# A helical minibinder on an ABC transporter subunit

The target was the ATP-binding protein of an ABC transporter from Bacillota. Its site combined loops, neighboring helices and an acidic residue on a strand.

Target sequence: MIKIQNLKKVYKDCVALDTVSMHIRKGGFVAIIGASGSGKITMLNIIGGLDTDYMGSCVVRNKEMSSLSDVECCTLRSRYISYVYQFFNLISFLTVKENVCLASQIKGKKVDAKELNQVLKLLGLEHKKDRFANELSGGQQQRVAIARAILAHTDIILADEPTGNLDGENAENVMDILKALNKEGKTIVLVTHDLKIANYADRIIRLEQGKIV

Starting binder, 65 residues: MSRRRRAQRKAFFDELMHLVRAEGILDEDEIASVEAEPDEDKRMERLARLIRRALERAARRRRRR

Co-folded model of the target and the binder:
Amino acid sequence: MIKIQNLKKVYKDCVALDTVSMHIRKGGFVAIIGASGSGKITMLNIIGGLDTDYMGSCVVRNKEMSSLSDVECCTLRSRYISYVYQFFNLISFLTVKENVCLASQIKGKKVDAKELNQVLKLLGLEHKKDRFANELSGGQQQRVAIARAILAHTDIILADEPTGNLDGENAENVMDILKALNKEGKTIVLVTHDLKIANYADRIIRLEQGKIV
Amino acid sequence: MSRRRRAQRKAFFDELMHLVRAEGILDEDEIASVEAEPDEDKRMERLARLIRRALERAARRRRRR
Repeated sequence: MIKIQNLKKVYKDCVALDTVSMHIRKGGFVAIIGASGSGKITMLNIIGGLDTDYMGSCVVRNKEMSSLSDVECCTLRSRYISYVYQFFNLISFLTVKENVCLASQIKGKKVDAKELNQVLKLLGLEHKKDRFANELSGGQQQRVAIARAILAHTDIILADEPTGNLDGENAENVMDILKALNKEGKTIVLVTHDLKIANYADRIIRLEQGKIV
Repeated sequence: MSRRRRAQRKAFFDELMHLVRAEGILDEDEIASVEAEPDEDKRMERLARLIRRALERAARRRRRR
């Protein structure tokens, strides 16, 4: 699914990643752990096609990410990759339903109302679909972001500190949901500094100063 | 962290911009008006409002046909 070989990323005078290699199988759940500045965010951005300016190789779904045109990269991300952000990135003046369905509606695809309702019910949001995103708690907002990722029907979920703004009970709920999605066949790449969160993954890869340790 | 939050907002904005360009739901003038806004929060808000308007236009056309 994701194959990284001798990946190197340099920002001006900073080597953010220094010859990193790893393989993430289809349906794998991998946690990349490290301190601030370790390269874990840089790794996630490269895997996600948000940063295609790197040396070495990063292949996602049999495509070398650095060789893709802007259009090809957008298509790959739209089709195969969903993000769950630490800070949710919901649009505050859109409702829950509007946030969740945004990508499908832009693509002109029909949104299955039964699936929408089932996903919202699974996430404890069935009575909130007409609420604005900014009216929700942090835990509810993260569950809306997860609903958005589910309804995007992508193969890969990239989670960037998905529990960093949540209390312990909400954090456990979010991680249980991600684990359930993984058991259903989703590939999950999790970036975190928290070992308790990382332990939800099948594999933990530790980065220090841009290197696997 | 303010820097990390800003970076994630930029990543999400870029994600949406790439999608609207790929699907062609906004014209070049609309895209230029978004890119001309220097304030990151206002830029995202403008993009989201334009997307909503475009989706409403598309829905109206489907009902007429």

The binder's helix 1 ran from target Asp160, past the loop bearing target Tyr85 and Phe87, to target Arg77 and Ile106. Its helix 3 lay along target Phe93, Glu98 and Gln105. All structures and outcomes here were computed, and none was measured. Each round applied mutations to the incumbent, the best design so far, so a mutated residue always belonged to the binder.

## Helix 1 and the patch around target Asp160

Round 1 put leucine in place of Phe12 and arginine in place of His18, and predicted affinity fell sharply. Phe12 had rested against target Tyr85, Asn89, Ile91 and Arg148, while His18 had hydrogen-bonded to target Arg77. The variant could not be placed reliably, so its contacts offered no explanation.

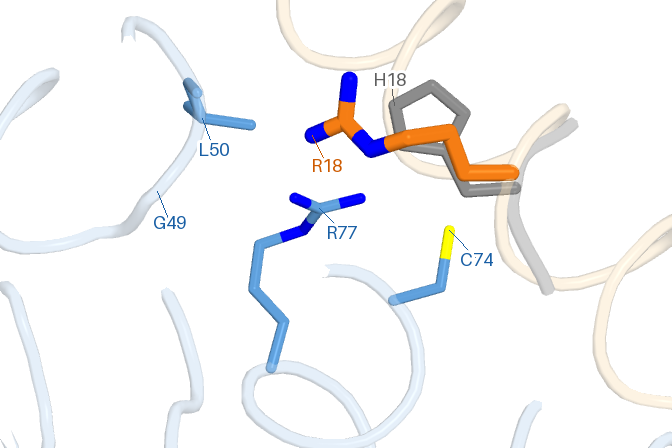
Arginine in place of His18, overlaid on the earlier pose near target Cys74 and Arg77, with the old side chain gray, the new one orange and target residues blue. In every panel, a dashed line is a polar contact in that particular model; the description keeps to bonds found in a majority of the models.

When round 2 modeled lysine in place of Arg4, leucine in place of Phe12, serine in place of Glu23 and arginine in place of Glu45, the complex was about as stable as before. Lys4 preserved the salt bridge to target Asp160 and the hydrogen bond to target Gln86. Leu12 no longer reached target Tyr85 or Arg148, but binder Glu15 gained a salt bridge to target Arg77, so gains may have offset losses. The starting design remained the incumbent.

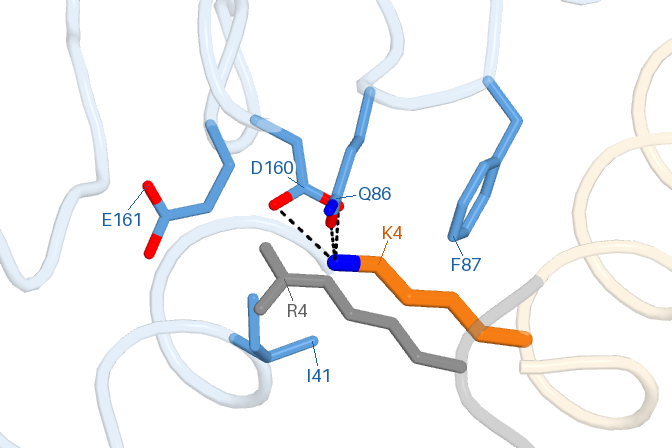
Lysine in place of Arg4, near target Gln86, Phe87 and Asp160.

In round 3, lysine in place of Arg4, glutamate in place of Gln8 and arginine in place of His18 were predicted to improve on the incumbent. Lys4 paired with target Asp160, Glu8 kept the hydrogen bonds to the backbone of target Gln86 and Phe87 while packing against both, and binder Glu15 bridged to target Arg77. These contacts apparently outweighed the like charges brought together, Glu8 near target Asp160 and Arg18 near target Arg77. All three mutations were carried forward.

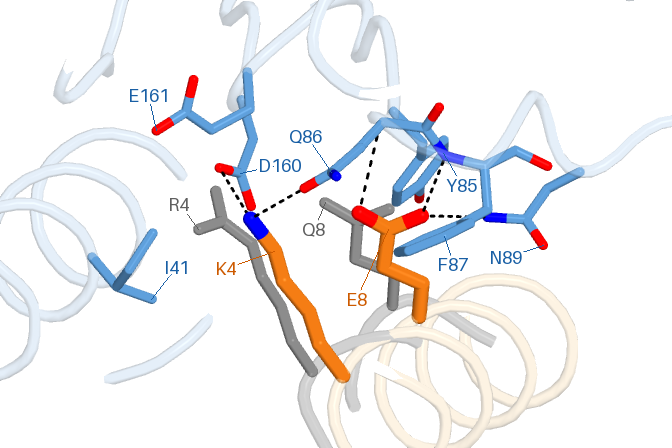
Glutamate in place of Gln8 and lysine in place of Arg4, near target Gln86, Phe87, Asn89 and Asp160.

Given leucine in place of Lys4, valine in place of Phe12, leucine in place of Ile51 and phenylalanine in place of Leu55, predicted binding dropped steeply in round 4. No dependable pose emerged. Leucine could not supply Lys4's salt bridge to target Asp160, one plausible cause among several.

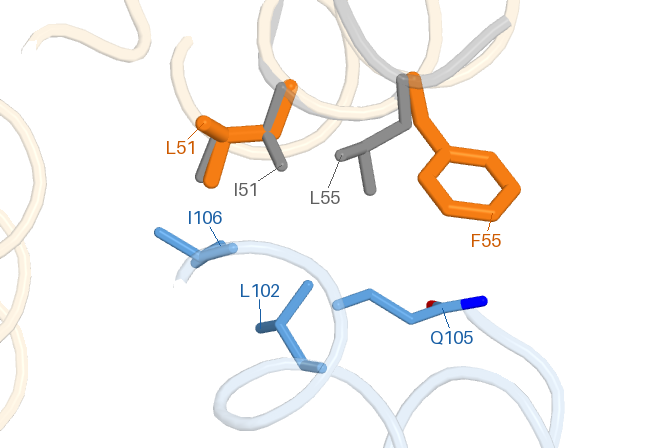
Phenylalanine in place of Leu55 and leucine in place of Ile51, overlaid on the earlier pose beside target Leu102, Gln105 and Ile106.

## The surface around target Ile106

With alanine in place of Arg5, glutamine in place of Arg9, alanine in place of Val20 and arginine in place of Ala58, predicted affinity rose in round 5. The first three positions kept much the same contacts. Arg58, however, hydrogen-bonded to the backbone of target Gln105 and Ile106, where alanine had made no lasting contact, and binder Arg62 reached the backbone of target Gly108. Exposed carbonyls at a helix end suit arginine, making this a likely contributor, though it was not tested alone. This variant became the incumbent.

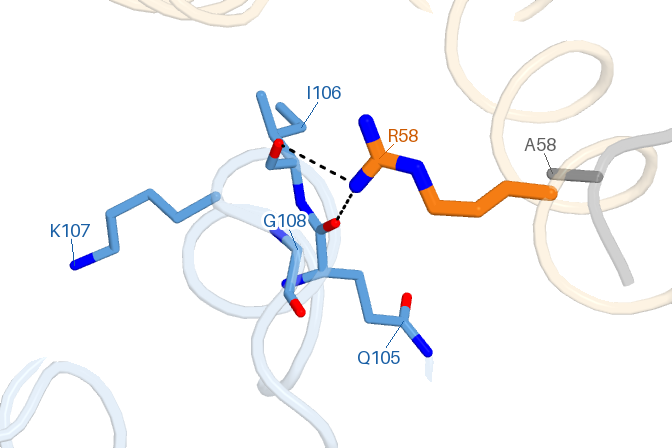
Arginine in place of Ala58, beside target Gln105, Ile106, Lys107 and Gly108.

When round 6 modeled serine in place of Glu23 and arginine in place of Glu45, the complex was destabilized. Glu23 had lain against target Ile106 and Lys107, and the shorter serine kept only the former. Position 45 touched target Phe93 either way, which pointed tentatively to position 23.

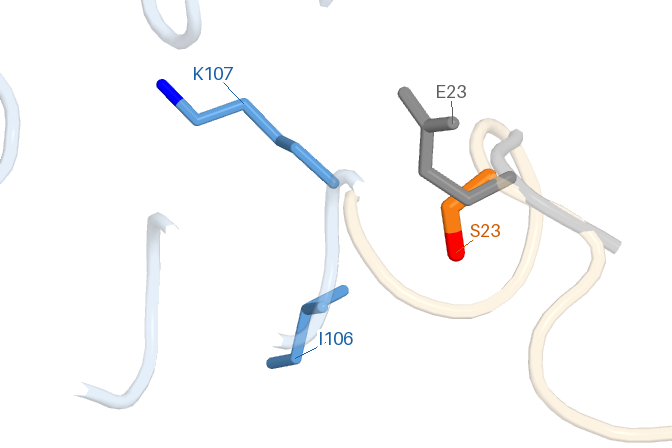
Serine in place of Glu23, beside target Ile106 and Lys107.

In round 7, arginine in place of Ser2, isoleucine in place of Lys4, aspartate in place of Glu23 and leucine in place of Arg52 gave a far worse prediction than the incumbent. The pose was uncertain, but two salt-bridge partners were gone, Lys4 for target Asp160 and Arg52 for target Glu98. Hydrocarbon side chains could replace neither interaction.

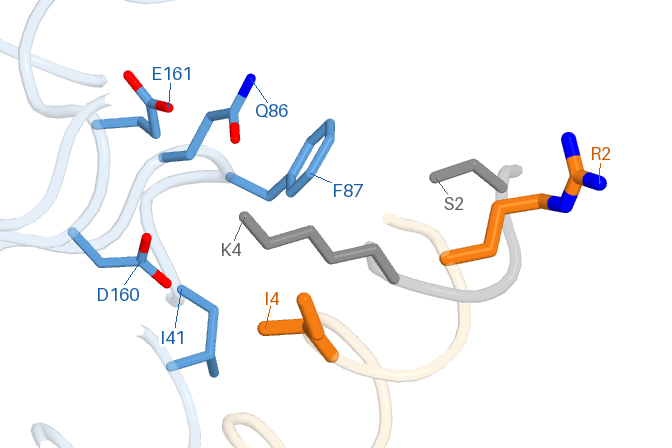
Isoleucine in place of Lys4 and arginine in place of Ser2, with target Gln86, Phe87 and Asp160.

Given leucine in place of Phe12 and phenylalanine in place of Leu55, predicted binding dropped in round 8. Leu12 retained target Asn89 and Ile91 but lost target Tyr85 and Arg148. Phe55 met only target Gln105, whereas leucine had also met target Ile106. In this setting, the larger ring seemed to offer no compensation.

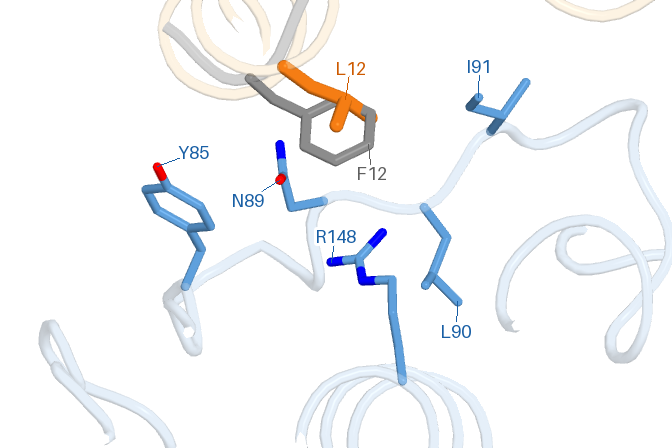
Leucine in place of Phe12, among target Tyr85, Asn89, Ile91 and Arg148.

With methionine in place of Gln9, serine in place of Glu23 and leucine in place of Ile25, predicted affinity fell in round 9. Position 9 still only grazed target Asn89, and position 25 still lay on target Ile106. Ser23 hydrogen-bonded to that residue's backbone but again gave up target Lys107, perhaps the more valuable contact.

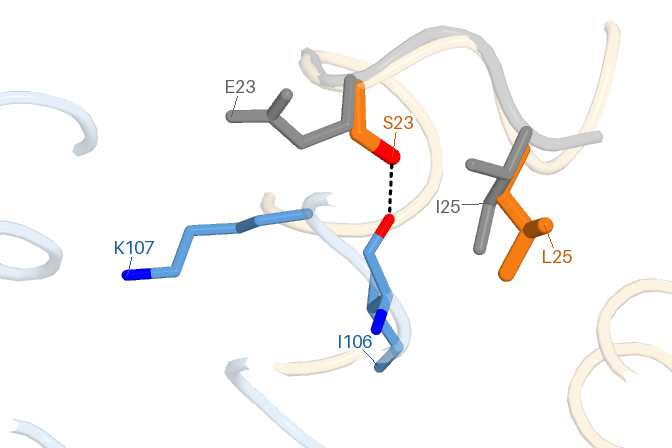
Serine in place of Glu23 and leucine in place of Ile25, beside target Ile106 and Lys107.

## The nonpolar patch around target Ile91

When round 10 modeled leucine in place of Phe13, isoleucine in place of Leu16, isoleucine in place of Arg52 and alanine in place of Arg58, the complex was destabilized. Position 13 left target Ile91, position 16 loosened from target Leu102 and Ile106, position 52 lost its salt bridge to target Glu98, and position 58 lost its hydrogen bonds. The cost could not be divided among them.

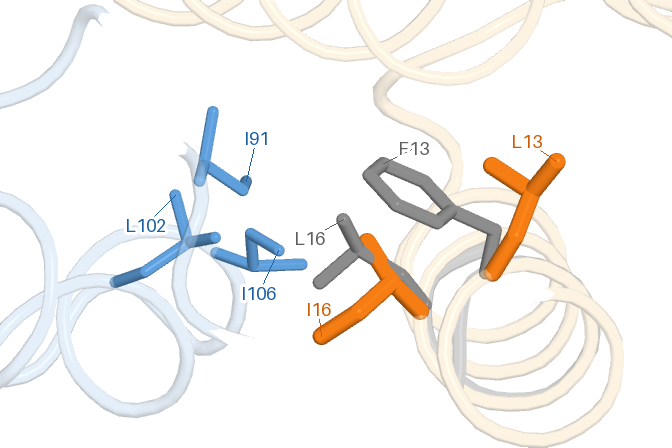
Isoleucine in place of Leu16 and leucine in place of Phe13, with target Ile91, Leu102 and Ile106.

In round 11, leucine in place of Ile25 and isoleucine in place of Ala48 were predicted to outperform the incumbent. Leu25 simply kept the contact with target Ile106. Ile48 covered target Ile91 and Phe93, as alanine had, and extended to target Leu94, while binder Met44 settled against target Ile91 and Phe93. Fuller coverage of this nonpolar loop probably helped, and both mutations were kept.

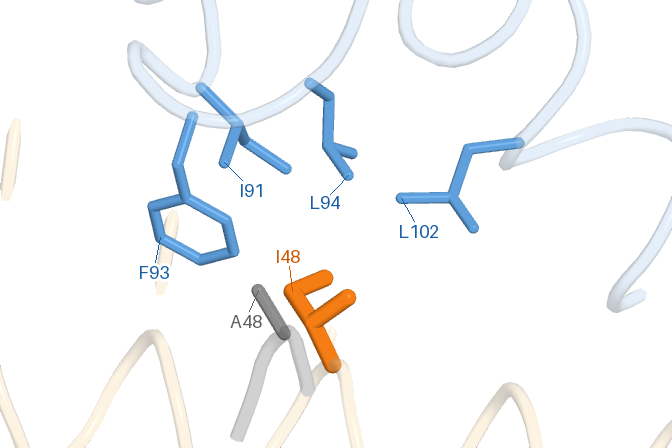
Isoleucine in place of Ala48, near target Ile91, Phe93 and Leu94.

## The charges at target Arg77, Lys107 and Glu98

Given glutamate in place of Arg18, phenylalanine in place of Leu25 and tryptophan in place of Glu45, predicted binding dropped sharply in round 12. Glu18 traded contact with target Cys74 for a salt bridge to target Arg77, and Phe25 and Trp45 still touched target Ile106 and Phe93, respectively. The contacts did not explain so large a loss, a reminder that an attractive charge pair guarantees little.

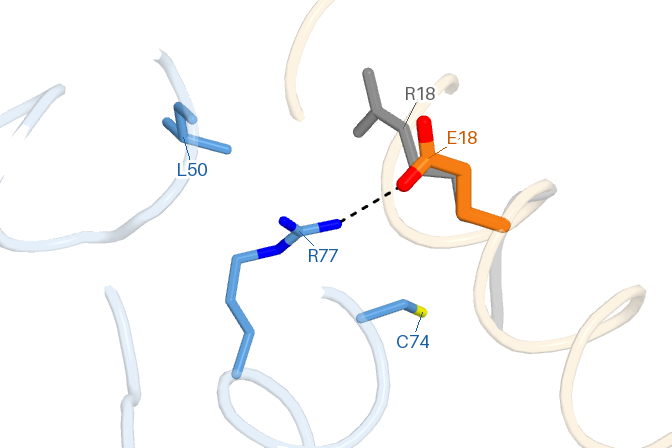
Glutamate in place of Arg18, near target Leu50, Cys74 and Arg77.

With valine in place of Leu19, aspartate in place of Glu23 and aspartate in place of Glu45, predicted affinity fell steeply in round 13. Val19 lost target Ala103 and Lys107, Asp23 lost target Ile106, and Asp45 scarcely reached target Phe93. Each mutation shortened a side chain while preserving its character, suggesting that reach mattered.

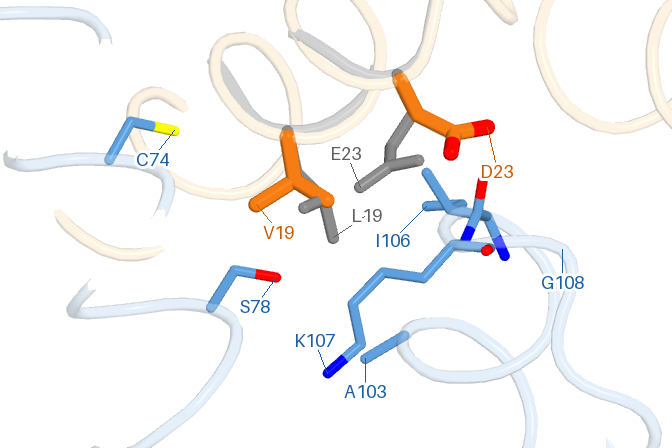
Valine in place of Leu19 and aspartate in place of Glu23, near target Ala103, Ile106 and Lys107.

When round 14 modeled tyrosine in place of Lys4, alanine in place of Arg18, isoleucine in place of Leu19 and glycine in place of Leu55, the complex was greatly destabilized. Tyr4 touched target Phe87 but bonded to neither target Gln86 nor Asp160. Ala18 stayed on target Cys74, Ile19 exchanged target Ala103 and Lys107 for Ser78, and Gly55 left target Gln105. Glycine may also have weakened helix 3.

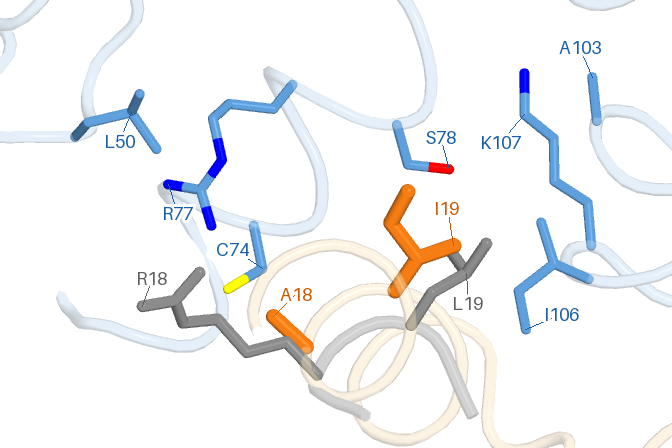
Isoleucine in place of Leu19 and alanine in place of Arg18, near target Cys74, Arg77, Ser78 and Ile106.

In round 15, aspartate in place of Glu23 and glutamate in place of Arg52 were computed to be far worse than the incumbent. No trustworthy pose was found. Arg52 had paired with target Glu98, so reversing its charge could have turned attraction into repulsion, although Asp23 had also appeared in two earlier large losses.

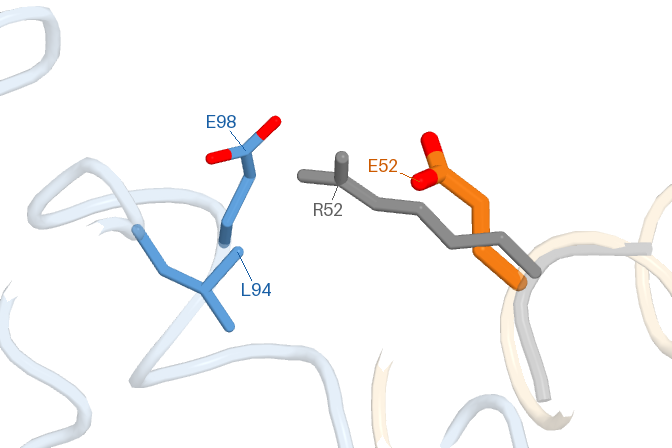
Glutamate in place of Arg52, overlaid on the earlier pose beside target Leu94 and Glu98.

## Packing near target Tyr85 and Leu102

Given leucine in place of Phe12, arginine in place of Glu45 and phenylalanine in place of Leu55, predicted binding rose in round 16. Leu12 again relinquished target Tyr85 and Arg148, and Arg45 stayed on target Phe93. Phe55 now spanned target Leu102, Gln105 and Ile106, where leucine had met only target Gln105. Leu12 and Phe55 had lost ground in round 8, so the reversal presumably depended on Arg45 or on the Leu25 and Ile48 acquired since. All three mutations were adopted.

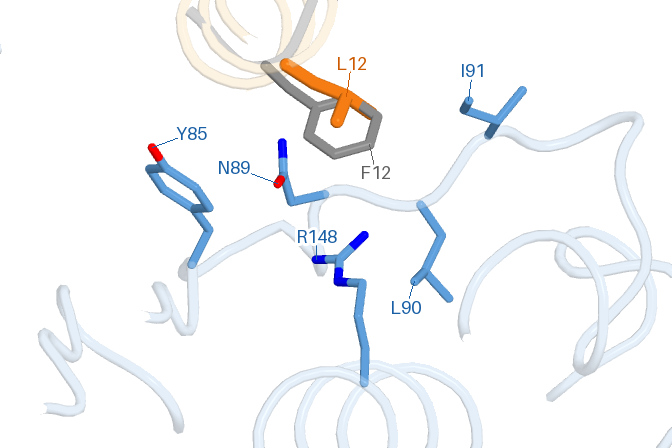
Leucine in place of Phe12, near target Tyr85, Asn89, Ile91 and Arg148.

With tyrosine in place of Lys4, phenylalanine in place of Leu12 and valine in place of Ile51, predicted affinity fell sharply in round 17. Phe12 recovered its former contacts and Val51 still touched target Ile106. However, Tyr4 forfeited the bonds to target Gln86 and Asp160, and binder Phe55 slipped off target Leu102 and Ile106. Those losses probably dominated.

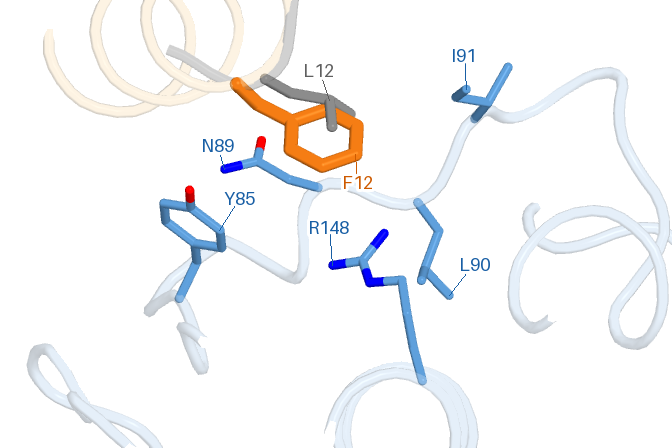
Phenylalanine in place of Leu12, near target Tyr85, Asn89, Ile91 and Arg148.

## The interface as a whole

The best design came from round 16 and was predicted to bind far better than the start, with a confidently modeled interface.

Final binder: MSRKARAEQKALFDELMRLARAEGLLDEDEIASVEAEPDEDKRMRRLIRLIRRAFERRARRRRRR

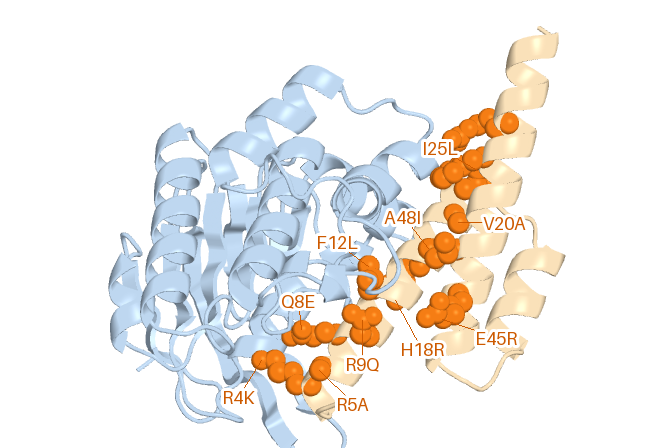
The final complex, with the target pale blue, the binder pale orange and side chains that differ from the start as orange spheres.

Because mutations always came in groups, preferences at single positions remained inferences. The predictions favored positive side chains facing the target's acids: lysine or arginine at binder position 4 for target Asp160, and arginine at 52 for target Glu98. They also favored designs with Glu8 and Arg58 hydrogen-bonding to the target backbone and Glu15 paired with target Arg77.

For packing, they favored side chains with reach: binder Leu19 and Glu23 against target Ile106 and Lys107, and binder Ile48 against target Phe93 and Leu94. Binder positions 12 and 55 accepted leucine or phenylalanine, depending on the rest of the design. The predictions disfavored uncharged residues at binder position 4, removal or reversal of the charge at 52, and shorter or beta-branched side chains at 19, as well as shortening at 23.